The binder covers a patch on a thioredoxin family protein from Ideonella, where an exposed tryptophan and a proline lie beside acidic loops and a short acidic helix.

Target sequence: MSTAESSPSSSPALLLACLCAAWCPTCVSYQEAFQALAAQHPEARLVWIDIEDHADALEAGDEDIPDIENFPTLLLLRDGQAVFHGTVLPHAQVAERLLQQAPSLRPLADASVRALARAVAGLAADPALDMG

Starting binder: MSEELREAFEYLEELLERKRRELLALARREGAEGLLGYINEVFDDLLEARRIGVEAAETLDEATSWRNLKELMAMHRKNVRVIRRRIKAA

Predicted complex (target, then binder):
């Protein structure tokens, strides 16, 4: 148990979550691109969150989270703080640019986005969500 | 209507029935039995809205039908959130 810390990246500085839904064809096709991106960026943790399957966990806290109405929606955490949240074009290059820009992005002040960040960080404890 | 849209409407029906069962069970477990009728009414309304959406998709363009489905999915999530909070507050 004391050796359960698995790797140098067990708590990577960057976590990029894609919030999507299995019923959306754009999400189905984007998932492959996101998975390929994860393989190219081992310095970051890329996670895939189906908002229908994980609704209970996302809303477990007392705080309101943003409605996710359009897909794909990305949430980028740097050191546990949300530095990007928004719907993006479904291209790997967009997500890749966000990863590259992450050091210069400022933490977001919006309380609902911060609540979403906490919920996503909690979910990300489950390695089943990793794309890498 | 496309096969993908038909499948998404079927997914919504399955999701609504599963969430209804889950919330009814939660309400009983938490001692919020006064909410059982309310929960059933919400899901009856959502299932009816789904049925209307499927019917409308036979004559609407694909993009409009996808927008309507997305709105139903969002409405479902919003209602589940409200119900869960009421159970917790009961």
């Amino acid at each position: 148990m004391s050796t359960a810390e698995s790797s140098p990246s067990s708590s990577p500085a960057l976590l990029l979550a894609c919030l999507c839904a299995a019923w959306c064809p754009t999400c189905v096709s984007y998932q492959e691109a996101f998975q390929a991106l994860a393989a190219q960026h081992p310095e970051a943790r890329l996670v895939w969150i189906d908002i229908e399957d994980h609704a209970d966990a996302l809303e477990a806290g007392d705080e309101d989270i943003p409605d996710i109405e359009n897909f794909p929606t990305l949430l980028l955490l740097r050191d546990g703080q949300a530095v990007f949240h928004g719907t993006v074009l479904p291209h790997a290059q967009v997500a890749e640019r966000l990863l590259q820009q992450a050091p210069s992005l400022r933490p977001l002040a919006d309380a609902s986005v911060r609540a979403l960040a906490r919920a996503v960080a909690g979910l990300a404890a489950d390695p089943a969500l990793d794309m890498g | 209507m496309s096969e993908e849209l038909r499948e998404a409407f079927e997914y919504l029906e399955e999701l609504l029935e599963r969430k209804r069962r889950e919330l009814l069970a939660l309400a009983r477990r938490e001692g919020a039995e006064g909410l059982l009728g309310y929960i059933n009414e919400v899901f009856d309304d959502l299932l009816e809205a789904r049925r209307i959406g499927v019917e409308a998709a036979e004559t609407l363009d694909e993009a409009t039908s996808w927008r309507n489905l997305k709105e139903l999915m969002a409405m479902h999530r919003k209602n589940v959130r409200v119900i869960r909070r009421r159970i917790k507050a009961a």

All structures and binding changes here are a model's predictions, not laboratory observations. The binder meets the target with its first and third helices. Substitutions are always in the binder, and each design is compared with the reference, the best design up to that point.

Does binding rise after L15V and A74R?

Prediction: No, it falls. R74, on the third helix, adds a salt bridge to target D67, and binder H76 gains a hydrogen bond to target E52. On the first helix, however, the shorter V15 only grazes E52, where leucine rested against it. That loss may outweigh the gains.

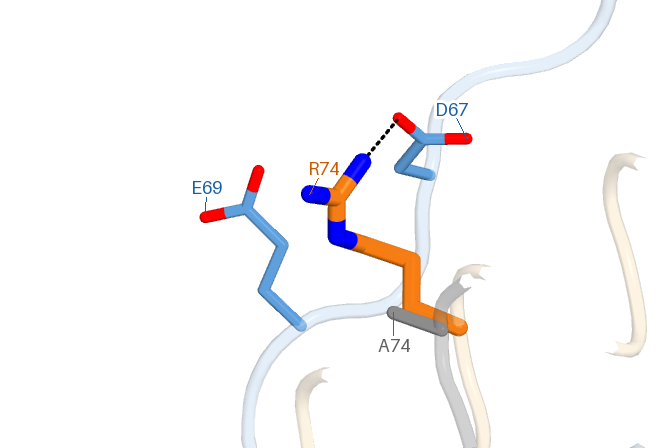
A74R beside target D67 and E69, with the old side chain gray, the new one orange and target residues blue. The close-ups each come from a single predicted structure, whose polar contacts are dashed; the description keeps to bonds found in a majority of the models.

Does the K78Y, R81H, R84K variant bind less well than the reference?

Prediction: Yes, less well. On the third helix, H81 gives up arginine's salt bridges to target E59 and D67, and K84 keeps the bridge to target D56 but not E59. Position 78 has no lasting contact either way. Weaker charge pairing with this acidic stretch is the likely cost.

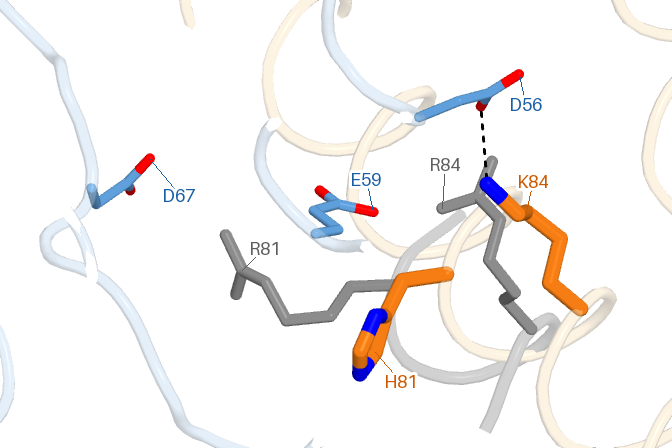
R84K and R81H with target D56, E59 and D67.

Would passing over M73Y with H76Q mean missing a better binder?

Prediction: Yes, the pair binds better and becomes the reference. Methionine at 73 lay against target W23, while tyrosine spans both W23 and E52. Q76 hydrogen-bonds to E52, which histidine only brushed. Either substitution could account for the gain, which comes despite binder Y11 losing E52 and binder K70 losing its hydrogen bond to target N70.

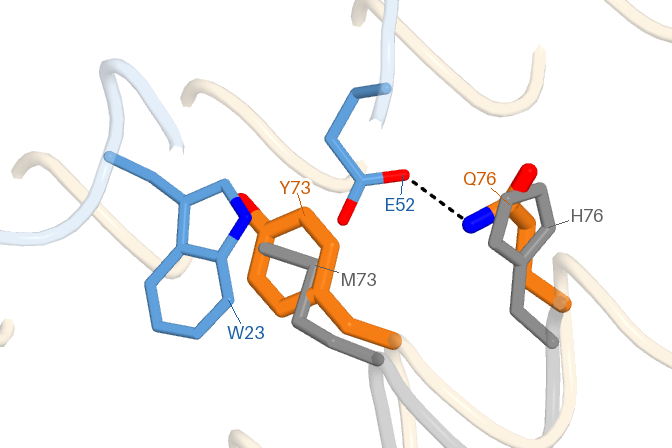
M73Y and H76Q with target W23 and E52.

Do E7K and V80A raise binding?

Prediction: They do, and both are carried forward. Neither new side chain holds a contact, and valine at 80 only skimmed target D56. Binder R84 gains a salt bridge to target E59. A more positive binder may suit this acidic surface, but the contacts leave the cause open.

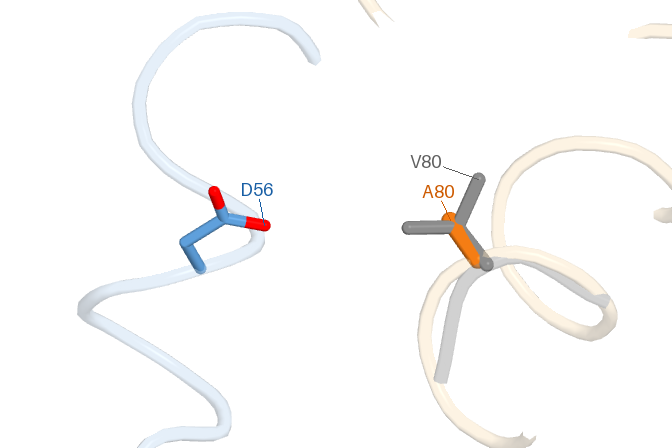
V80A near target D56.

True or false: the K19R, R77A, R81E variant and the reference bind about equally?

Prediction: False; the variant binds far worse, and no reliable complex emerges. In the reference, K19 hydrogen-bonds to the backbone of target E52, R77 lies against target I51 and pairs with E52, and R81 pairs with target E59. Removing one positive charge and reversing another probably undermines the fit to these acids.

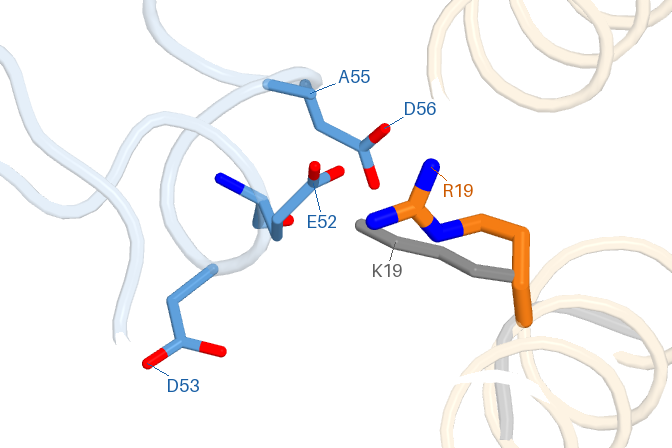
K19R near target E52, D53, A55 and D56, with the variant laid onto the reference pose.

Does binding go up with E17R and Y73H?

Prediction: No, it stays about level, and the reference stands. H73 keeps tyrosine's contacts with target W23 and E52 and hydrogen-bonds to both, but binder Q76 loses its own bond to E52, perhaps an even trade. Position 17, on the first helix, stays out of contact.

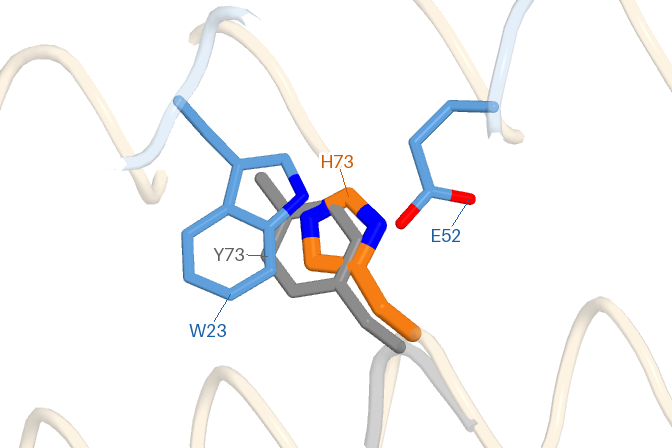
Y73H with target W23 and E52.

Is the A8I, L15K variant a weaker binder than the reference?

Prediction: Yes, far weaker. I8 reaches target W23 more fully than alanine did, and K15 adds a salt bridge and a backbone hydrogen bond at target E52. Meanwhile binder K19 loses that backbone bond and binder R18 loses its bridge to target D53. The new contacts may displace existing ones, though they hardly explain so large a drop.

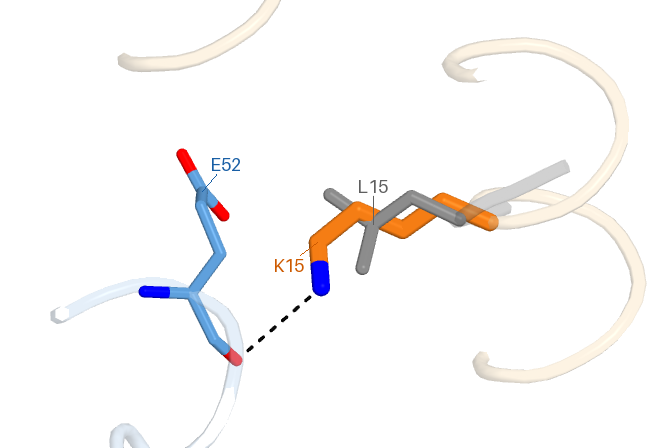
L15K with target E52.

Would dropping K19A with R84K from the panel mean losing a better binder?

Prediction: No, binding declines sharply. A19 cannot supply lysine's hydrogen bond to the backbone of target E52, and binder Q76 also lets go of E52. K84 again bridges to target D56 alone, where arginine also reached E59. Both sites lose polar contacts, so either could be responsible.

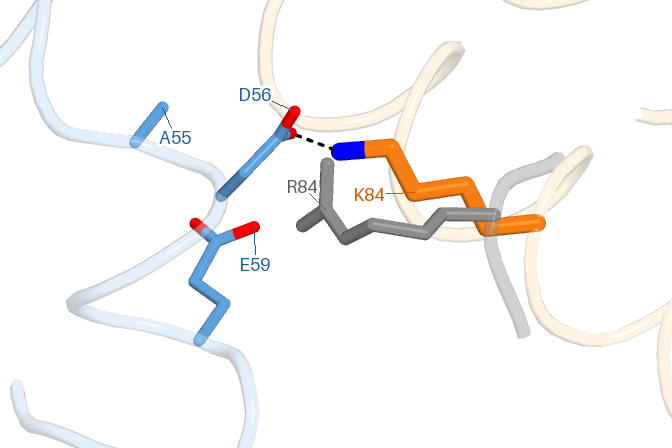
R84K with target A55, D56 and E59.

Does combining R18I, R77S and R81E raise binding?

Prediction: It doesn't; it lowers it greatly, leaving the binder's placement uncertain. The three arginines paired with target D53, E52 and E59, respectively. None of the replacements can do so, and glutamate at 81 would be expected to repel the nearby acids.

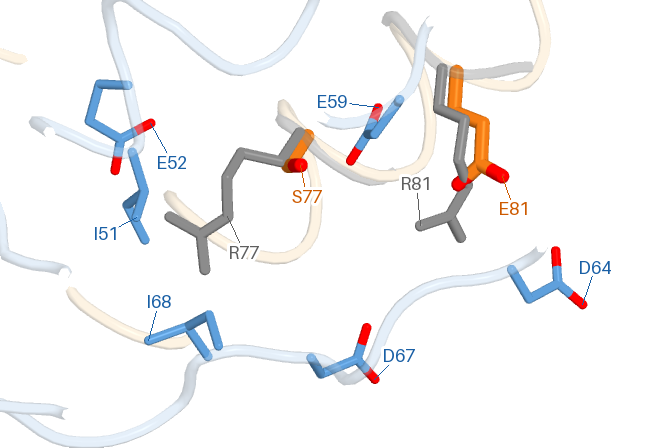
R77S and R81E near target I51, E52, E59 and D67, with the variant laid onto the reference pose.

The E4M, R81G, R84E variant binds about as well as the reference: true or false?

Prediction: False; it binds far worse, with no dependable docking position. E4, at the start of the first helix, rested against target P25, while R81 and R84 held target E59 and D56. Losing those charge pairs is the likelier cause, and glycine may also loosen the third helix.

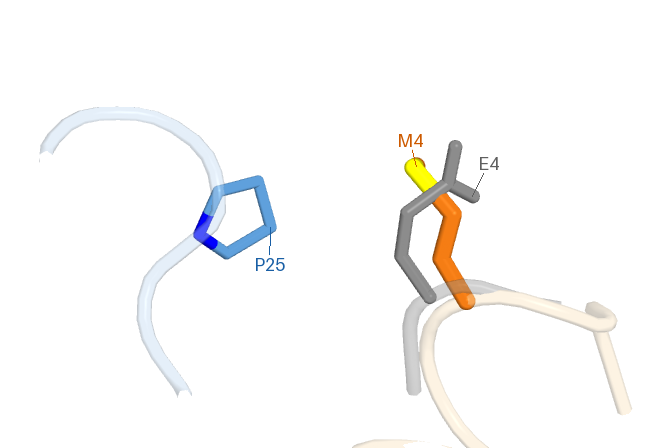
E4M near target P25, with the variant laid onto the reference pose.

Does binding rise after E4Q and R77K?

Prediction: No, it falls steeply. Q4 still touches target P25. K77 keeps the positive charge but loses arginine's salt bridge to target E52 and its close fit against I51 and E52. This suggests that the site needs arginine's reach and broad, flat tip as well as its charge.

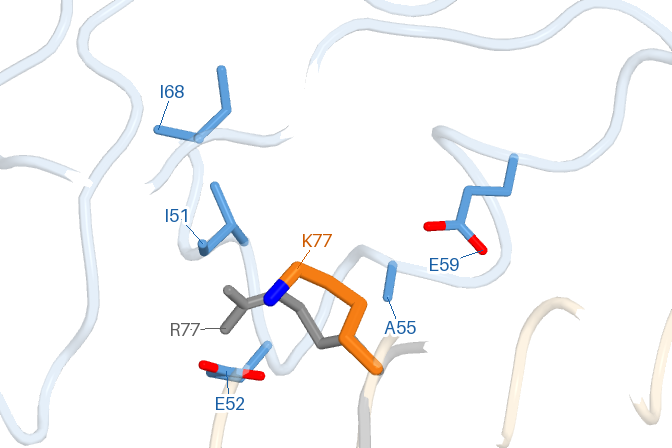
R77K with target I51, E52, A55 and E59.

Does the W66R, Y73F variant bind less well than the reference?

Prediction: Yes, much less well. On the third helix, W66 lay against both target W23 and P25, whereas arginine keeps only P25. F73 retains tyrosine's contacts with W23 and E52, which points toward position 66, although binder K19 also loses its backbone bond to E52.

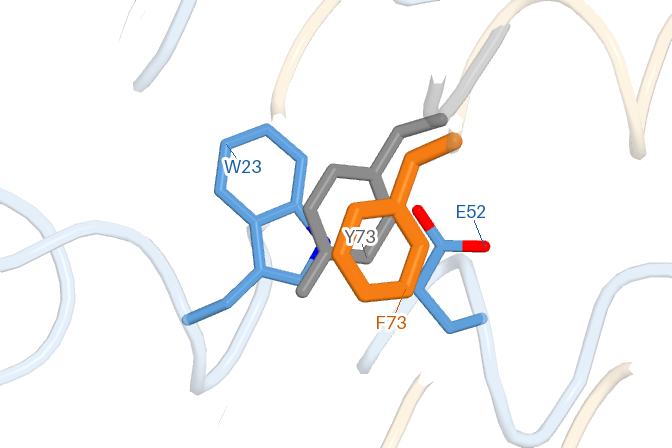
Y73F with target W23 and E52.

Would leaving out E17R, R50Y and Y73H mean missing a better binder?

Prediction: Yes, this design binds better and becomes the reference. H73 again adds hydrogen bonds to target W23 and E52. Binder K19 gains a salt bridge to E52, while binder R84 loses one to target E59. Since E17R and Y73H together were roughly neutral, R50Y appears to tip the balance. It sits on the second helix without a lasting target contact, so the contacts do not explain how.

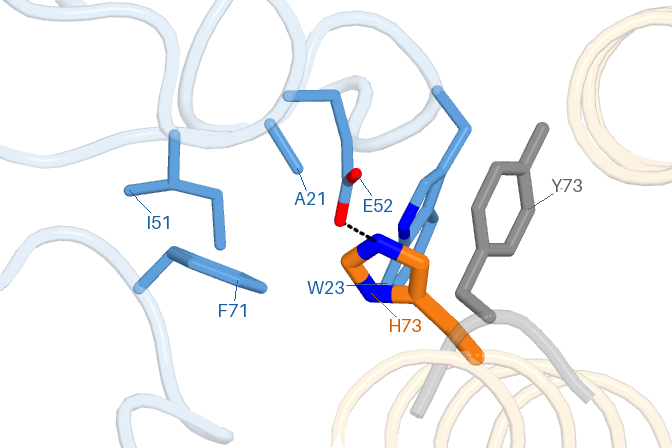
Y73H with target W23, I51, E52 and F71.

Do K19R and R85Q raise binding?

Prediction: They don't; they lower it substantially. R19 keeps lysine's polar links to target E52 but fits less closely against it. Near the end of the third helix, Q85 replaces a salt bridge to target D64 and a backbone bond to target G61 with a hydrogen bond to D64. Binder W66 also slips off target W23, so the damage may be spread out.

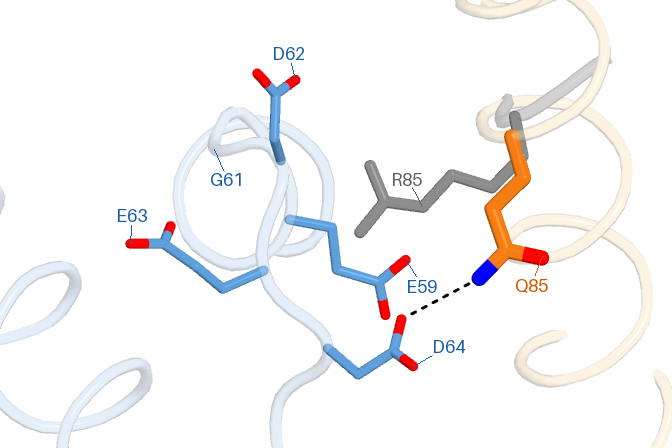
R85Q with target G61, D62 and D64.

True or false: the E4I, Y11H, R85H variant roughly matches the reference in binding?

Prediction: False; it binds far worse, and the binder shifts position. I4 meets target V28 instead of P25, H11 leaves target W23 and hydrogen-bonds to D53, and H85 loses arginine's hold on target G61 and D64. Binder K19 trades target E52 for D56. The new contacts apparently cannot make up for the old.

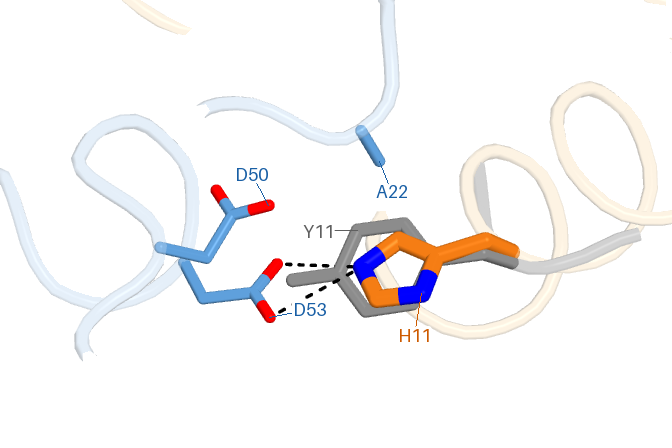
Y11H with target A22, D50 and D53, with the old binder laid onto the new pose.

Does binding go up with K19E, H73Q and R84Q?

Prediction: No, it drops heavily, and the model finds no convincing arrangement. K19 and H73 both held target E52, H73 also held target W23, and R84 paired with target D56. Putting an acid beside E52 while removing a ring and a salt bridge plausibly weakens several anchors at once.

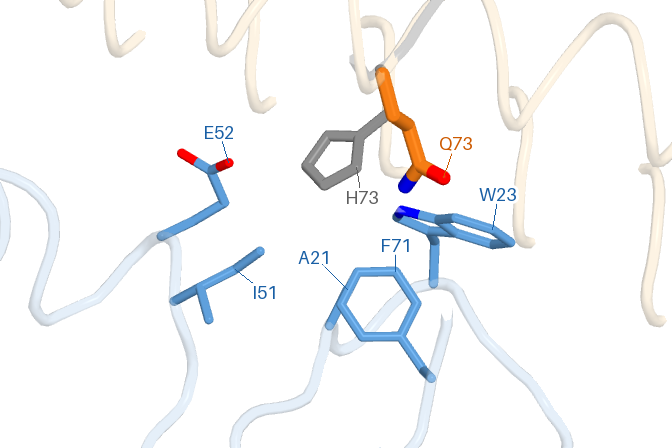
H73Q near target W23, I51 and E52, with the variant laid onto the reference pose.

Is the W66L, A74K variant a weaker binder than the reference?

Prediction: Yes, far weaker. K74 adds a salt bridge to target E69, but L66 touches only target P25, losing W23 just as arginine did. Several first-helix contacts also rearrange. Hydrophobic character alone seems insufficient at 66.

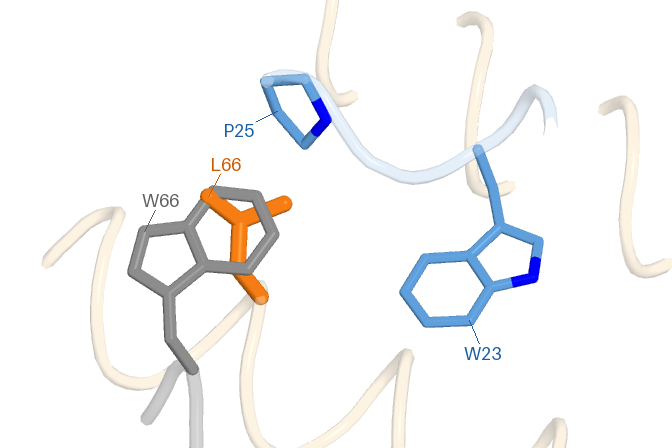
W66L with target W23 and P25.

Would skipping W66Y, H73W and R84N mean losing a better binder?

Prediction: No, binding declines greatly. W73 spreads across target W23, I51, E69 and F71 and still hydrogen-bonds to E52, though no longer to W23. Y66 misses W23 despite being aromatic, and N84 lets go of target D56. The broader contact at 73 either fails to offset these losses or adds strain of its own.

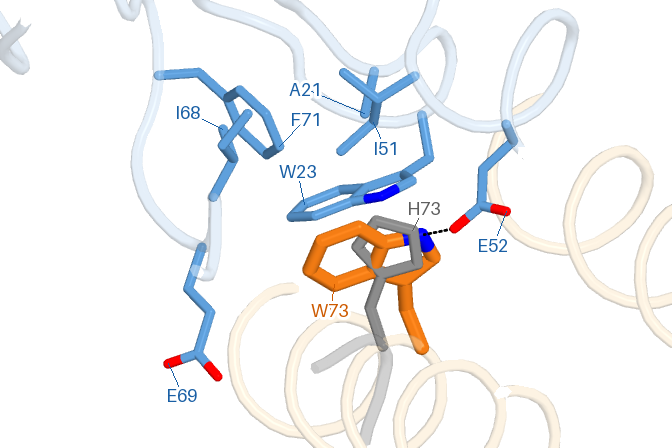
H73W with target W23, I51, E52, E69 and F71.

Do H73L and R81V raise binding?

Prediction: They don't; they lower it a great deal. L73 still touches target W23 but forms no hydrogen bonds and loses E52. V81 rests against target E59, where arginine bridged E59 and D67 and bonded to the backbone of I65. Nonpolar side chains appear to leave these polar partners unsatisfied.

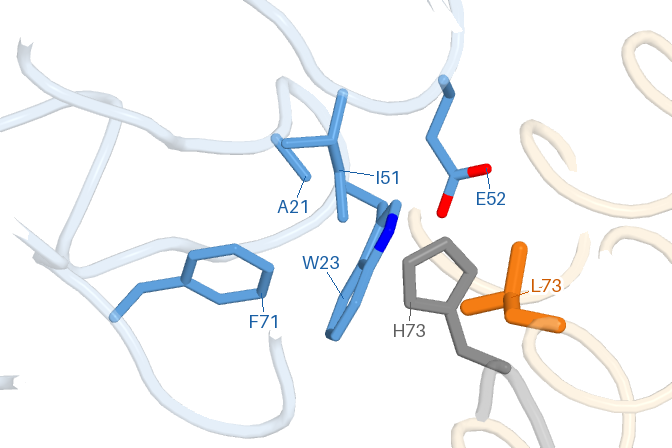
H73L with target W23, I51 and E52.

The best design overall carries E7K, E17R, R50Y, M73H, H76Q and V80A. It is predicted to bind far better than the starting binder, with a confidently modelled interface.

Final binder: MSEELRKAFEYLEELLRRKRRELLALARREGAEGLLGYINEVFDDLLEAYRIGVEAAETLDEATSWRNLKELHAMQRKNARVIRRRIKAA

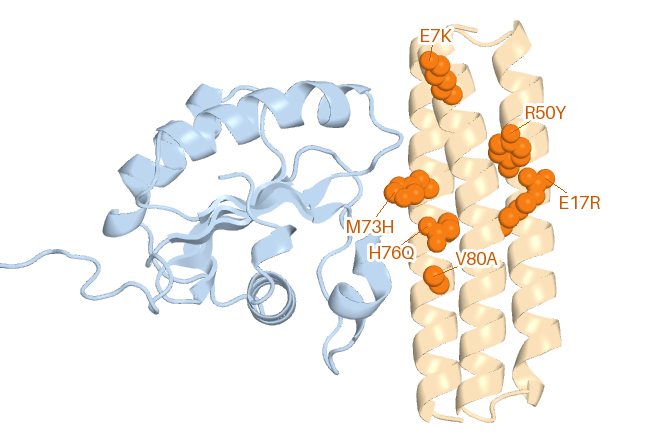
The final complex, with the target pale blue, the binder pale orange and side chains that differ from the start as orange spheres.

Because substitutions came in groups, preferences at single positions are inferences. Around target W23, the predictions favor tryptophan at binder position 66, which also covers target P25, supported by binder Y11, L69 and K70. At 73 they favor a ring with a polar group, histidine or tyrosine, spanning target W23 and E52. Binder L15, K19, Q76 and R77 complete the hold on E52.

Along the acidic stretch, they favor arginine at binder positions 77, 81, 84 and 85, which together pair with target E52, D56, E59, D64 and D67. Binder K78 and K88 add bridges to target E69 and D62.

The predictions argue against acids at 19, 81 or 84, against replacing W66, and against shortening the interface arginines, even to lysine. They also give little reason to add a salt bridge at 15 or 74 if established contacts are lost in the same design.